# Variants of a nanobody against serine-threonine kinase receptor-associated protein

The target was serine-threonine kinase receptor-associated protein, with the sequence: ARLTIDLIAGHSSAIKKSLWCNDDSQILSAAEDKTVRLWDSRSMEEVKTLTFDTSVSSMEYLADGETLVITYGKTIAFYNALSLDLIKTVEAPAPINSASLHPEKDFFVAGGDDFKLYKFDYSTKEELESYKGHFGPVHCVRFSPDGELYASGSEDGTLRLWQTAVGKTYGLWKCVLPEDLGTENSEQLYSSTPEIKA

The starting nanobody, numbered sequentially along its chain, was: QVQLVESGGGLVQAGGSLRLSCAASGFTVSTSPMGWYRQAPGKQRELVAAILDDGELLYADFVKGRFTISRGNAKNTVYLQMNSLSVEDTAVYYCATYMRASPSEKPRFYWGQGTQVTVSS

Folding the sequences together gives this model.
Amino acid sequence: ARLTIDLIAGHSSAIKKSLWCNDDSQILSAAEDKTVRLWDSRSMEEVKTLTFDTSVSSMEYLADGETLVITYGKTIAFYNALSLDLIKTVEAPAPINSASLHPEKDFFVAGGDDFKLYKFDYSTKEELESYKGHFGPVHCVRFSPDGELYASGSEDGTLRLWQTAVGKTYGLWKCVLPEDLGTENSEQLYSSTPEIKA
Amino acid sequence: QVQLVESGGGLVQAGGSLRLSCAASGFTVSTSPMGWYRQAPGKQRELVAAILDDGELLYADFVKGRFTISRGNAKNTVYLQMNSLSVEDTAVYYCATYMRASPSEKPRFYWGQGTQVTVSS
């Protein structure tokens, strides 16, 4: 049998993200109703609700299951992933669309409407660096699983890869579309893989 | 009114050069992010080069050092110097900026009407 949760009754606007968590016993959902909600997958009941001033722009559940990162407005908020108790918040100079916490939990990166990528110290909350690496708002950032790289995507149509330790761009990439794969430039398929290295 | 007017396109032989110009009005290019995009037939529009409000330069990988974006001091104009052109560079080239027209408006891209570049073999 399948468990069914009626999220219409729990969320009053478009759901942007959902994630399995806590060994697949629970589900997190984030919606334009300015809430993040935790659901028990067996009972189908809402366990907890987080309410925000503005719509949540992104949510990241770290692979170790310990930390949840939520962005809204200019705020980057960190929660204990099990209890959903707030750990800390950091305010950015401009609205943030996405943030990602390094797997070692020593710093995090964020990007948003001012074209910048920010790097913050996790323990002190201080801005360590910022870069204007895009020609448009940054909509997504994410560390690689080993934390050696992070990626950023922007309204300018580009995807960039950055070295975590050096903070440099490997190059400008754009997504390869299915119709591009069928052209006379099929030999460039080998170059669409990340062969460009630091 | 924010307006962008491209010029300098045309027909050129492979290996040749062109300099594109983007004359701006209604805002100051020296303090605004400015970019060049191109669109070849049947392709999506793609970023070619940008000069950011702090002067930082961005180039697409396919440029490979062949193009240079710059600002004209007194003419409120952005240029794209295009060298070593090949047939794959054939496209309509568009100038763009990202800004808000007034404090109450959301920022958005503003585009010129484009200038055709055709590279013959």

None of these binders was made or assayed, and all structures and outcomes are computed predictions.

## Trial 1: L58->F and A96->S

With L58->F in CDR2 and A96->S in CDR3, computed binding went down sharply from the start. Binder L58 had rested against target G133, H134 and F135, while binder A96 grazed that same phenylalanine. The variant could not be placed reliably. Added bulk or polarity near target F135 may have been responsible, but the changes were not separated.

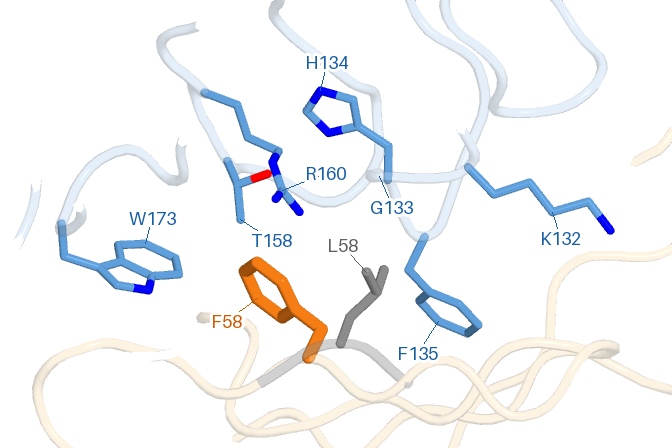
L58->F near target G133, H134 and F135, with the old side chain gray, the new one orange and target residues blue. Here and below, any dashes link polar atoms that lie close in one sampled model; the text follows the consensus of the predictions, so the two can differ.

## Trial 2: F109->N

The CDR3 change F109->N was predicted to be harmless but no improvement, so the start remained the running best. The ring had lain against target F135 and E155, whereas asparagine made no lasting contact. Among other rearrangements, binder Y98 gained packing against target F135 and G136, which may have compensated.

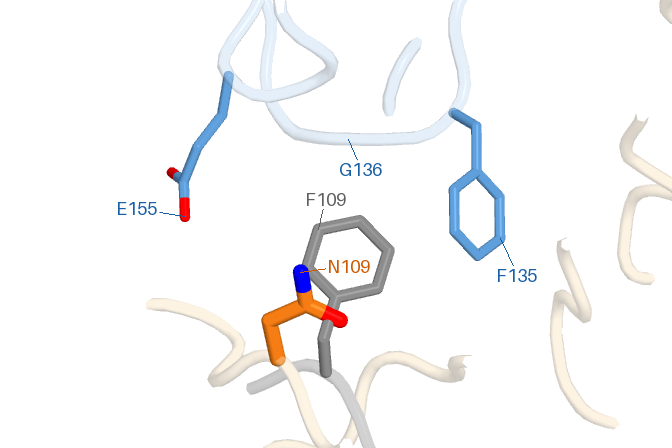
F109->N beside target F135, G136 and E155.

## Trial 3: G35->M

G35->M in CDR1 was predicted to be very harmful. Glycine had only brushed target F135, and the variant had no dependable binding geometry. A position with no side chain probably offered too little room for methionine.

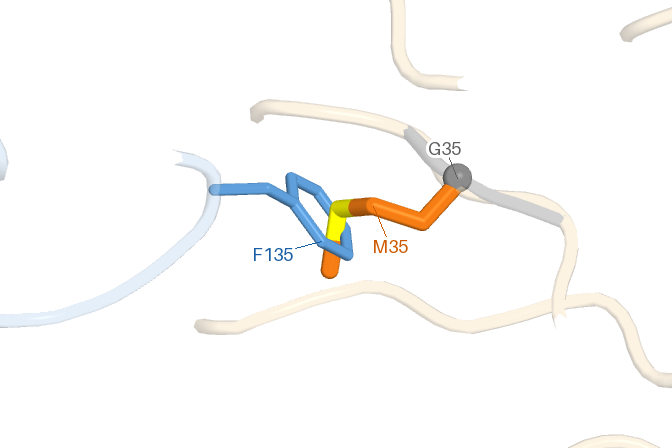
G35->M near target F135, with the variant laid onto the earlier pose.

## Trial 4: P33->W and Y59->I

Pairing P33->W in CDR1 with Y59->I in CDR2 sent computed binding far down. Proline had sat against target F115 and F135, and tyrosine had skimmed target L172. No convincing complex emerged. Tryptophan may have crowded the two target rings, although the loss of tyrosine could also have mattered.

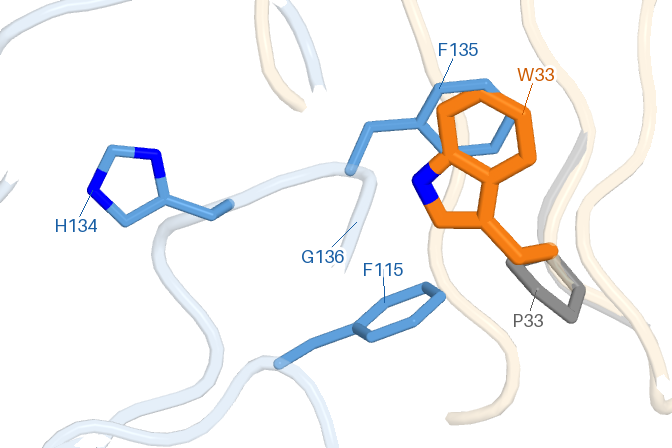
P33->W overlaid on the earlier pose, near target F115 and F135.

## Trial 5: L52->F and F109->R

With L52->F in CDR2 and F109->R in CDR3, computed binding went up, and this variant became the running best. Binder F52 kept leucine's contacts with target K132 and F135 and added H134. Binder R109 traded packing against target F135 and E155 for a hydrogen bond to the E155 backbone, a role suited to arginine's long reach and donor groups. Binder Y98 also gained contact with target F135 and G136. Neither change could be credited alone.

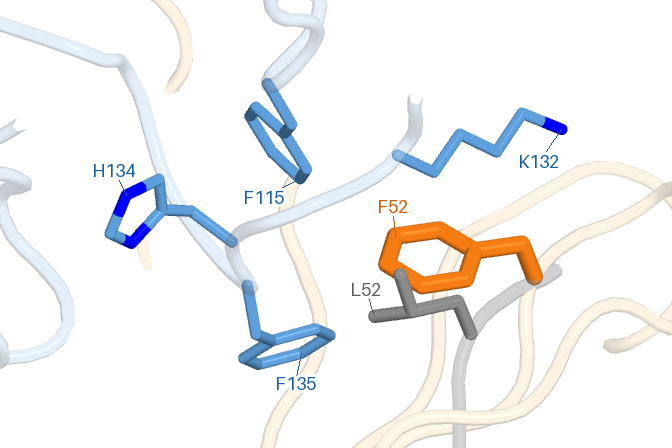
L52->F among target F115, K132, H134 and F135.

## Trial 6: P107->M

Computed binding went down steeply with P107->M in CDR3. Proline had leaned on target D113, and the methionine variant found no reliable placement. Because proline restricts the backbone, it may have held the loop in a shape that fitted the target.

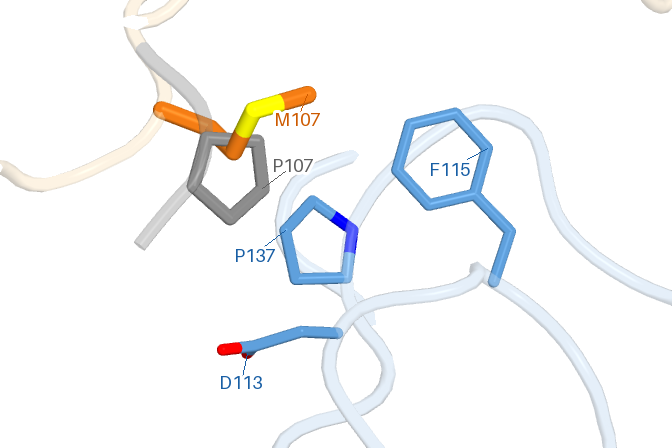
P107->M near target D113, F115 and P137.

## Trial 7: P33->G and G35->P

Together, the CDR1 changes P33->G and G35->P were predicted to be strongly harmful. Binder P33 had touched target F115 and F135, with binder G35 at the edge of the latter ring. The variant's position was too uncertain to assign contacts. Exchanging a rigid residue and a flexible one may have distorted the backbone.

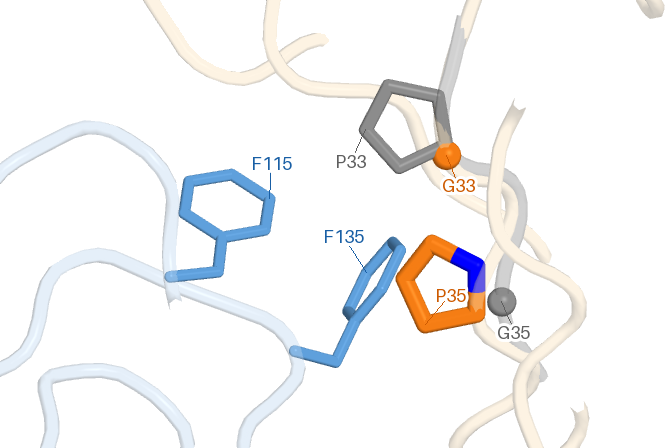
P33->G and G35->P laid onto the earlier pose, beside target F115 and F135.

## Trial 8: D53->R

D53->R in CDR2 brought computed binding down. Aspartate had formed a salt bridge with target K132, while arginine held no stable contact. Reversing the charge probably replaced an attraction to the lysine with repulsion.

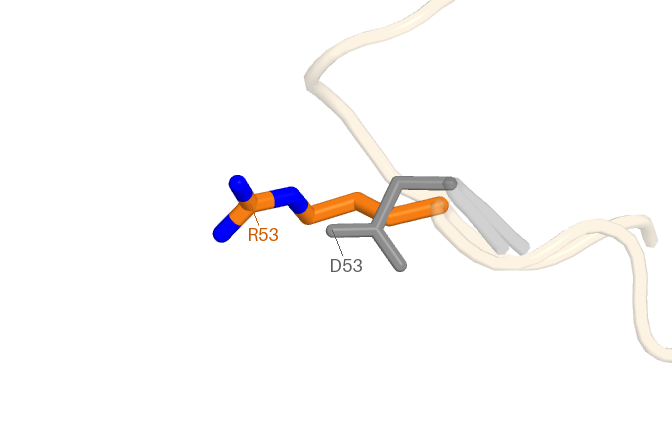
D53->R, with the old binder laid onto the new pose and no target residue close enough to draw.

## Trial 9: P33->D and E56->T

The combination of P33->D in CDR1 and E56->T in CDR2 was predicted to be helpful and was carried into the running best. Binder D33 preserved the packing against target F115 and F135 and added a salt bridge to target K132. Binder E56 had scarcely reached that lysine, and threonine had no persistent contact. The pose shifted, and binder D54 lost its own bridge to the lysine. Since one bridge replaced another, the contacts did not clearly explain the gain.

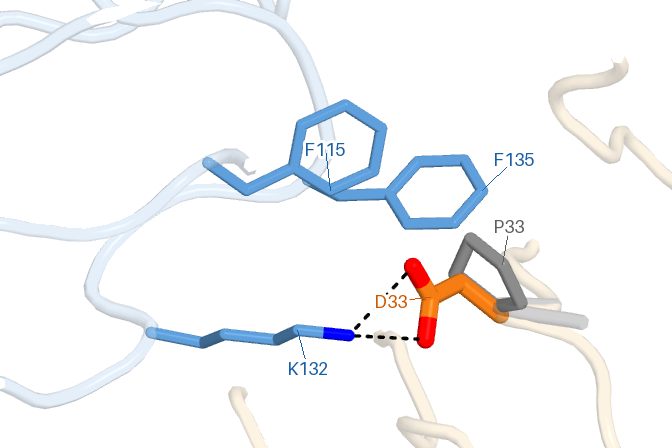
P33->D near target F115, K132 and F135, with the old binder laid onto the new pose.

## Trial 10: D33->N and R109->F

After D33->N and R109->F, computed binding went far down. Binder N33 still touched target F115, but lost target F135 and met target K132 through a hydrogen bond instead of a salt bridge. Binder F109 lay against target F135, E155 and D156 without arginine's hydrogen bond to the backbone. The nanobody also adopted a different pose, so no single contact could be blamed.

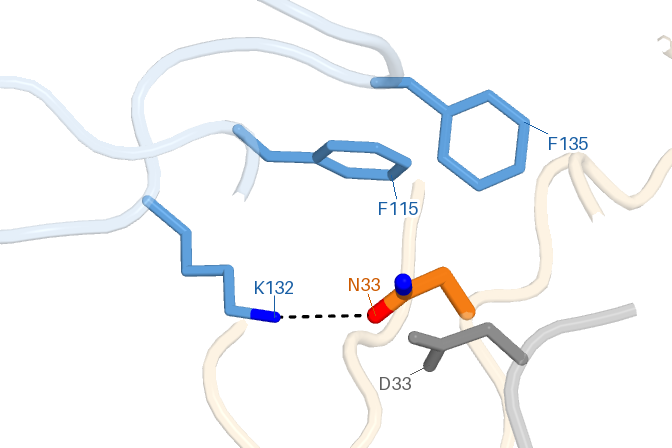
D33->N beside target F115, K132 and F135.

## Trial 11: F52->L

Computed binding went up with the reversion F52->L, giving a new running best. Leucine kept the contacts with target K132 and F135 and gave up H134, while binder L58 gained packing against target F135. The smaller side chain may have let its neighbour settle. This hinted that F109->R had driven the gain in trial 5, although the surrounding sequence now differed.

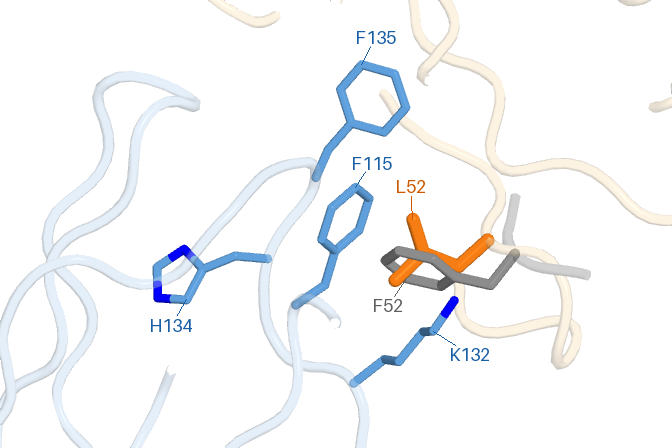
F52->L among target F115, K132, H134 and F135.

## Trial 12: D33->P and A101->P

D33->P with A101->P in CDR3 left computed binding about level, and neither was kept. Binder P33 retained contact with target F115 and F135 but could not pair with target K132. In the shifted pose, binder D54 took up that salt bridge, perhaps offsetting the loss. Binder position 101 had no consistent target contact before or after.

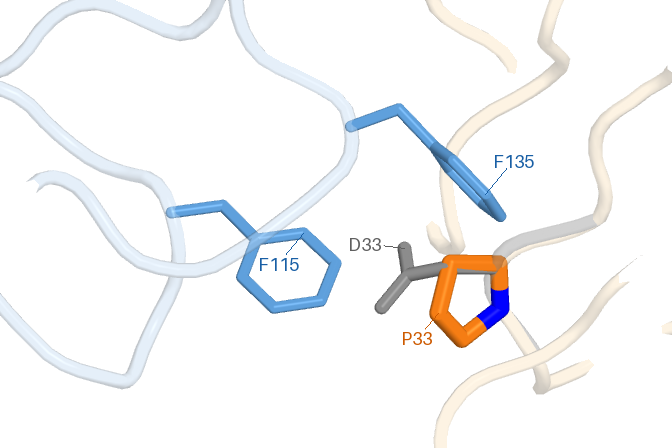
D33->P near target F115 and F135, with the old binder laid onto the new pose.

## Trial 13: Y98->M and R109->Q

The CDR3 pair Y98->M and R109->Q was predicted to be severely harmful. Methionine preserved tyrosine's packing against target F115, F135, G136 and P137, but lost both the packing and the hydrogen bond with target E155. Glutamine only grazed target E155 and D156, without arginine's bond to the backbone. The looser hold on target E155 plausibly outweighed contacts gained elsewhere, though each change's share was unknown.

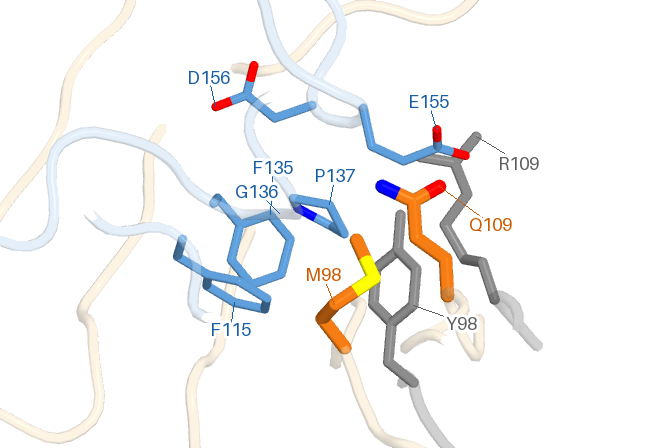
Y98->M and R109->Q with target F115, F135, P137, E155 and D156.

## Trial 14: G35->I and R100->L

Computed binding went down heavily with G35->I in CDR1 and R100->L in CDR3. Glycine had lightly touched target F135, and arginine had donated a hydrogen bond to the backbone of target D113. No trustworthy pose was obtained. Crowding by isoleucine would agree with trial 3, but leucine's side chain also could not supply that bond.

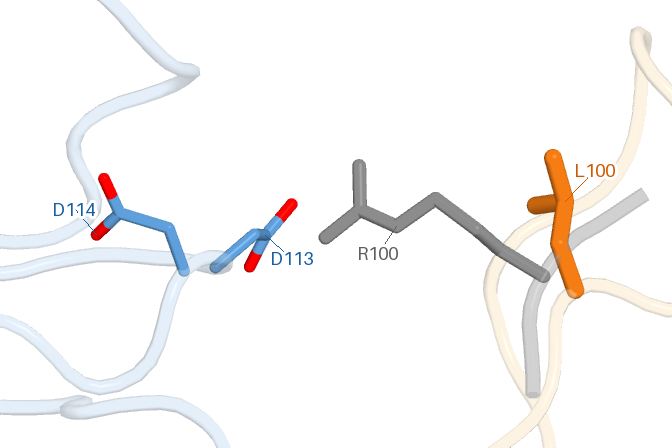
R100->L overlaid on the earlier pose, near target D113 and D114.

## Trial 15: D33->P

On its own, D33->P was predicted to be harmless, and the running best kept aspartate. Packing against target F115 and F135 survived a shift in pose. Binder positions 33 and 53 lost their salt bridges to target K132, while binder D54 gained one. The lysine apparently accepted alternative acidic partners, which cautioned against crediting trial 9 to P33->D alone.

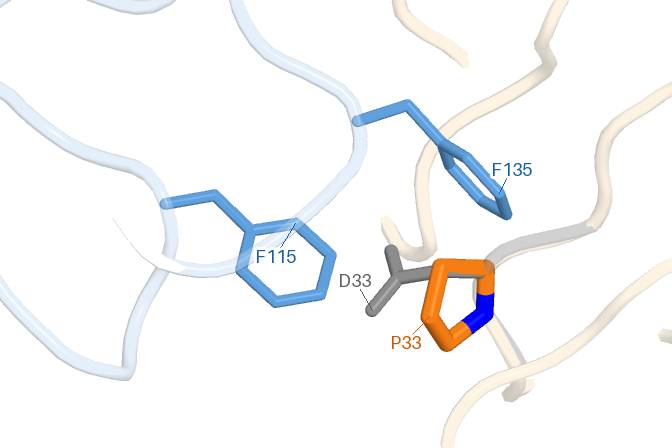
D33->P beside target F115 and F135, with the old binder superimposed on the new pose.

## Trial 16: D33->Q and K106->N

D33->Q combined with K106->N in CDR3 drove computed binding far down. Glutamine stayed against target F115 and F135 but lost the bridge to target K132. Asparagine hardly reached target D113, with which binder K106 had formed a salt bridge. The pose shifted, and binder D54 replaced D53 as a partner of target K132. A similar exchange had been tolerated in trial 15, casting suspicion on K106->N without clearing glutamine.

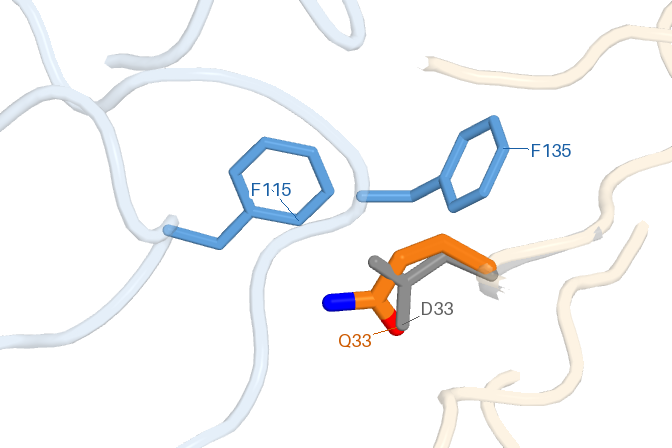
D33->Q near target F115 and F135, with the old binder laid onto the new pose.

## Trial 17: Y98->N

Y98->N was predicted to be highly harmful. Tyrosine had spanned target F115, F135, G136, P137 and E155, hydrogen bonding to the last, whereas asparagine reached only target F115. As the pose shifted, binder R109 moved its hydrogen bond from the backbone of target E155 to that of F135. The short amide probably could not replace the ring's surface or the hydroxyl's reach.

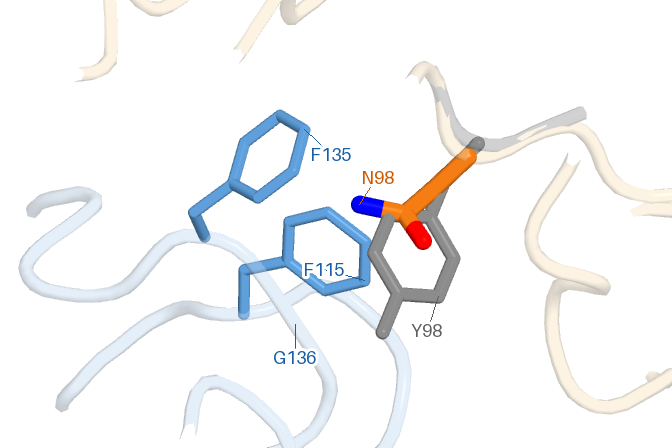
Y98->N near target F115, F135 and G136, with the old binder laid onto the new pose.

## The overall best design

The best design came from trial 11 and carried P33->D, E56->T and F109->R. Its computed binding was far above that of the start, and its interface was predicted with moderate confidence.

Its sequence was: QVQLVESGGGLVQAGGSLRLSCAASGFTVSTSDMGWYRQAPGKQRELVAAILDDGTLLYADFVKGRFTISRGNAKNTVYLQMNSLSVEDTAVYYCATYMRASPSEKPRRYWGQGTQVTVSS

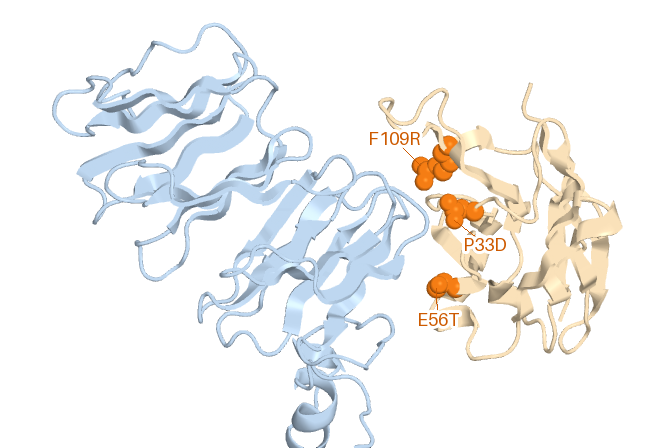
The final complex, with the target pale blue, the binder pale orange and side chains that differ from the start as orange spheres.

## What the target wanted from a binder

The predictions favored a largely hydrophobic surround for target F135, supplied by binder Y37, L47, A50, L52, L58, A96 and Y98. Binder position 98 did best as tyrosine, which also reached target F115, P137 and E155, and leucine was preferred to phenylalanine at 52.

Around this core, they favored complementary polar groups: binder D53 facing target K132, and binder R109 bonded to the backbone of target E155. Binder position 33 accepted aspartate or proline against target F115 and F135. Binder R100, K106 and P107 engaged target D113, although only the proline was changed in isolation.

The single changes that the predictions argued against were bulk at binder G35, a positive charge at 53, a short polar side chain at 98 and methionine in place of P107. Changes at binder positions 58, 59, 96, 100 and 106 fared badly only in pairs, so the case for leaving each alone was less certain.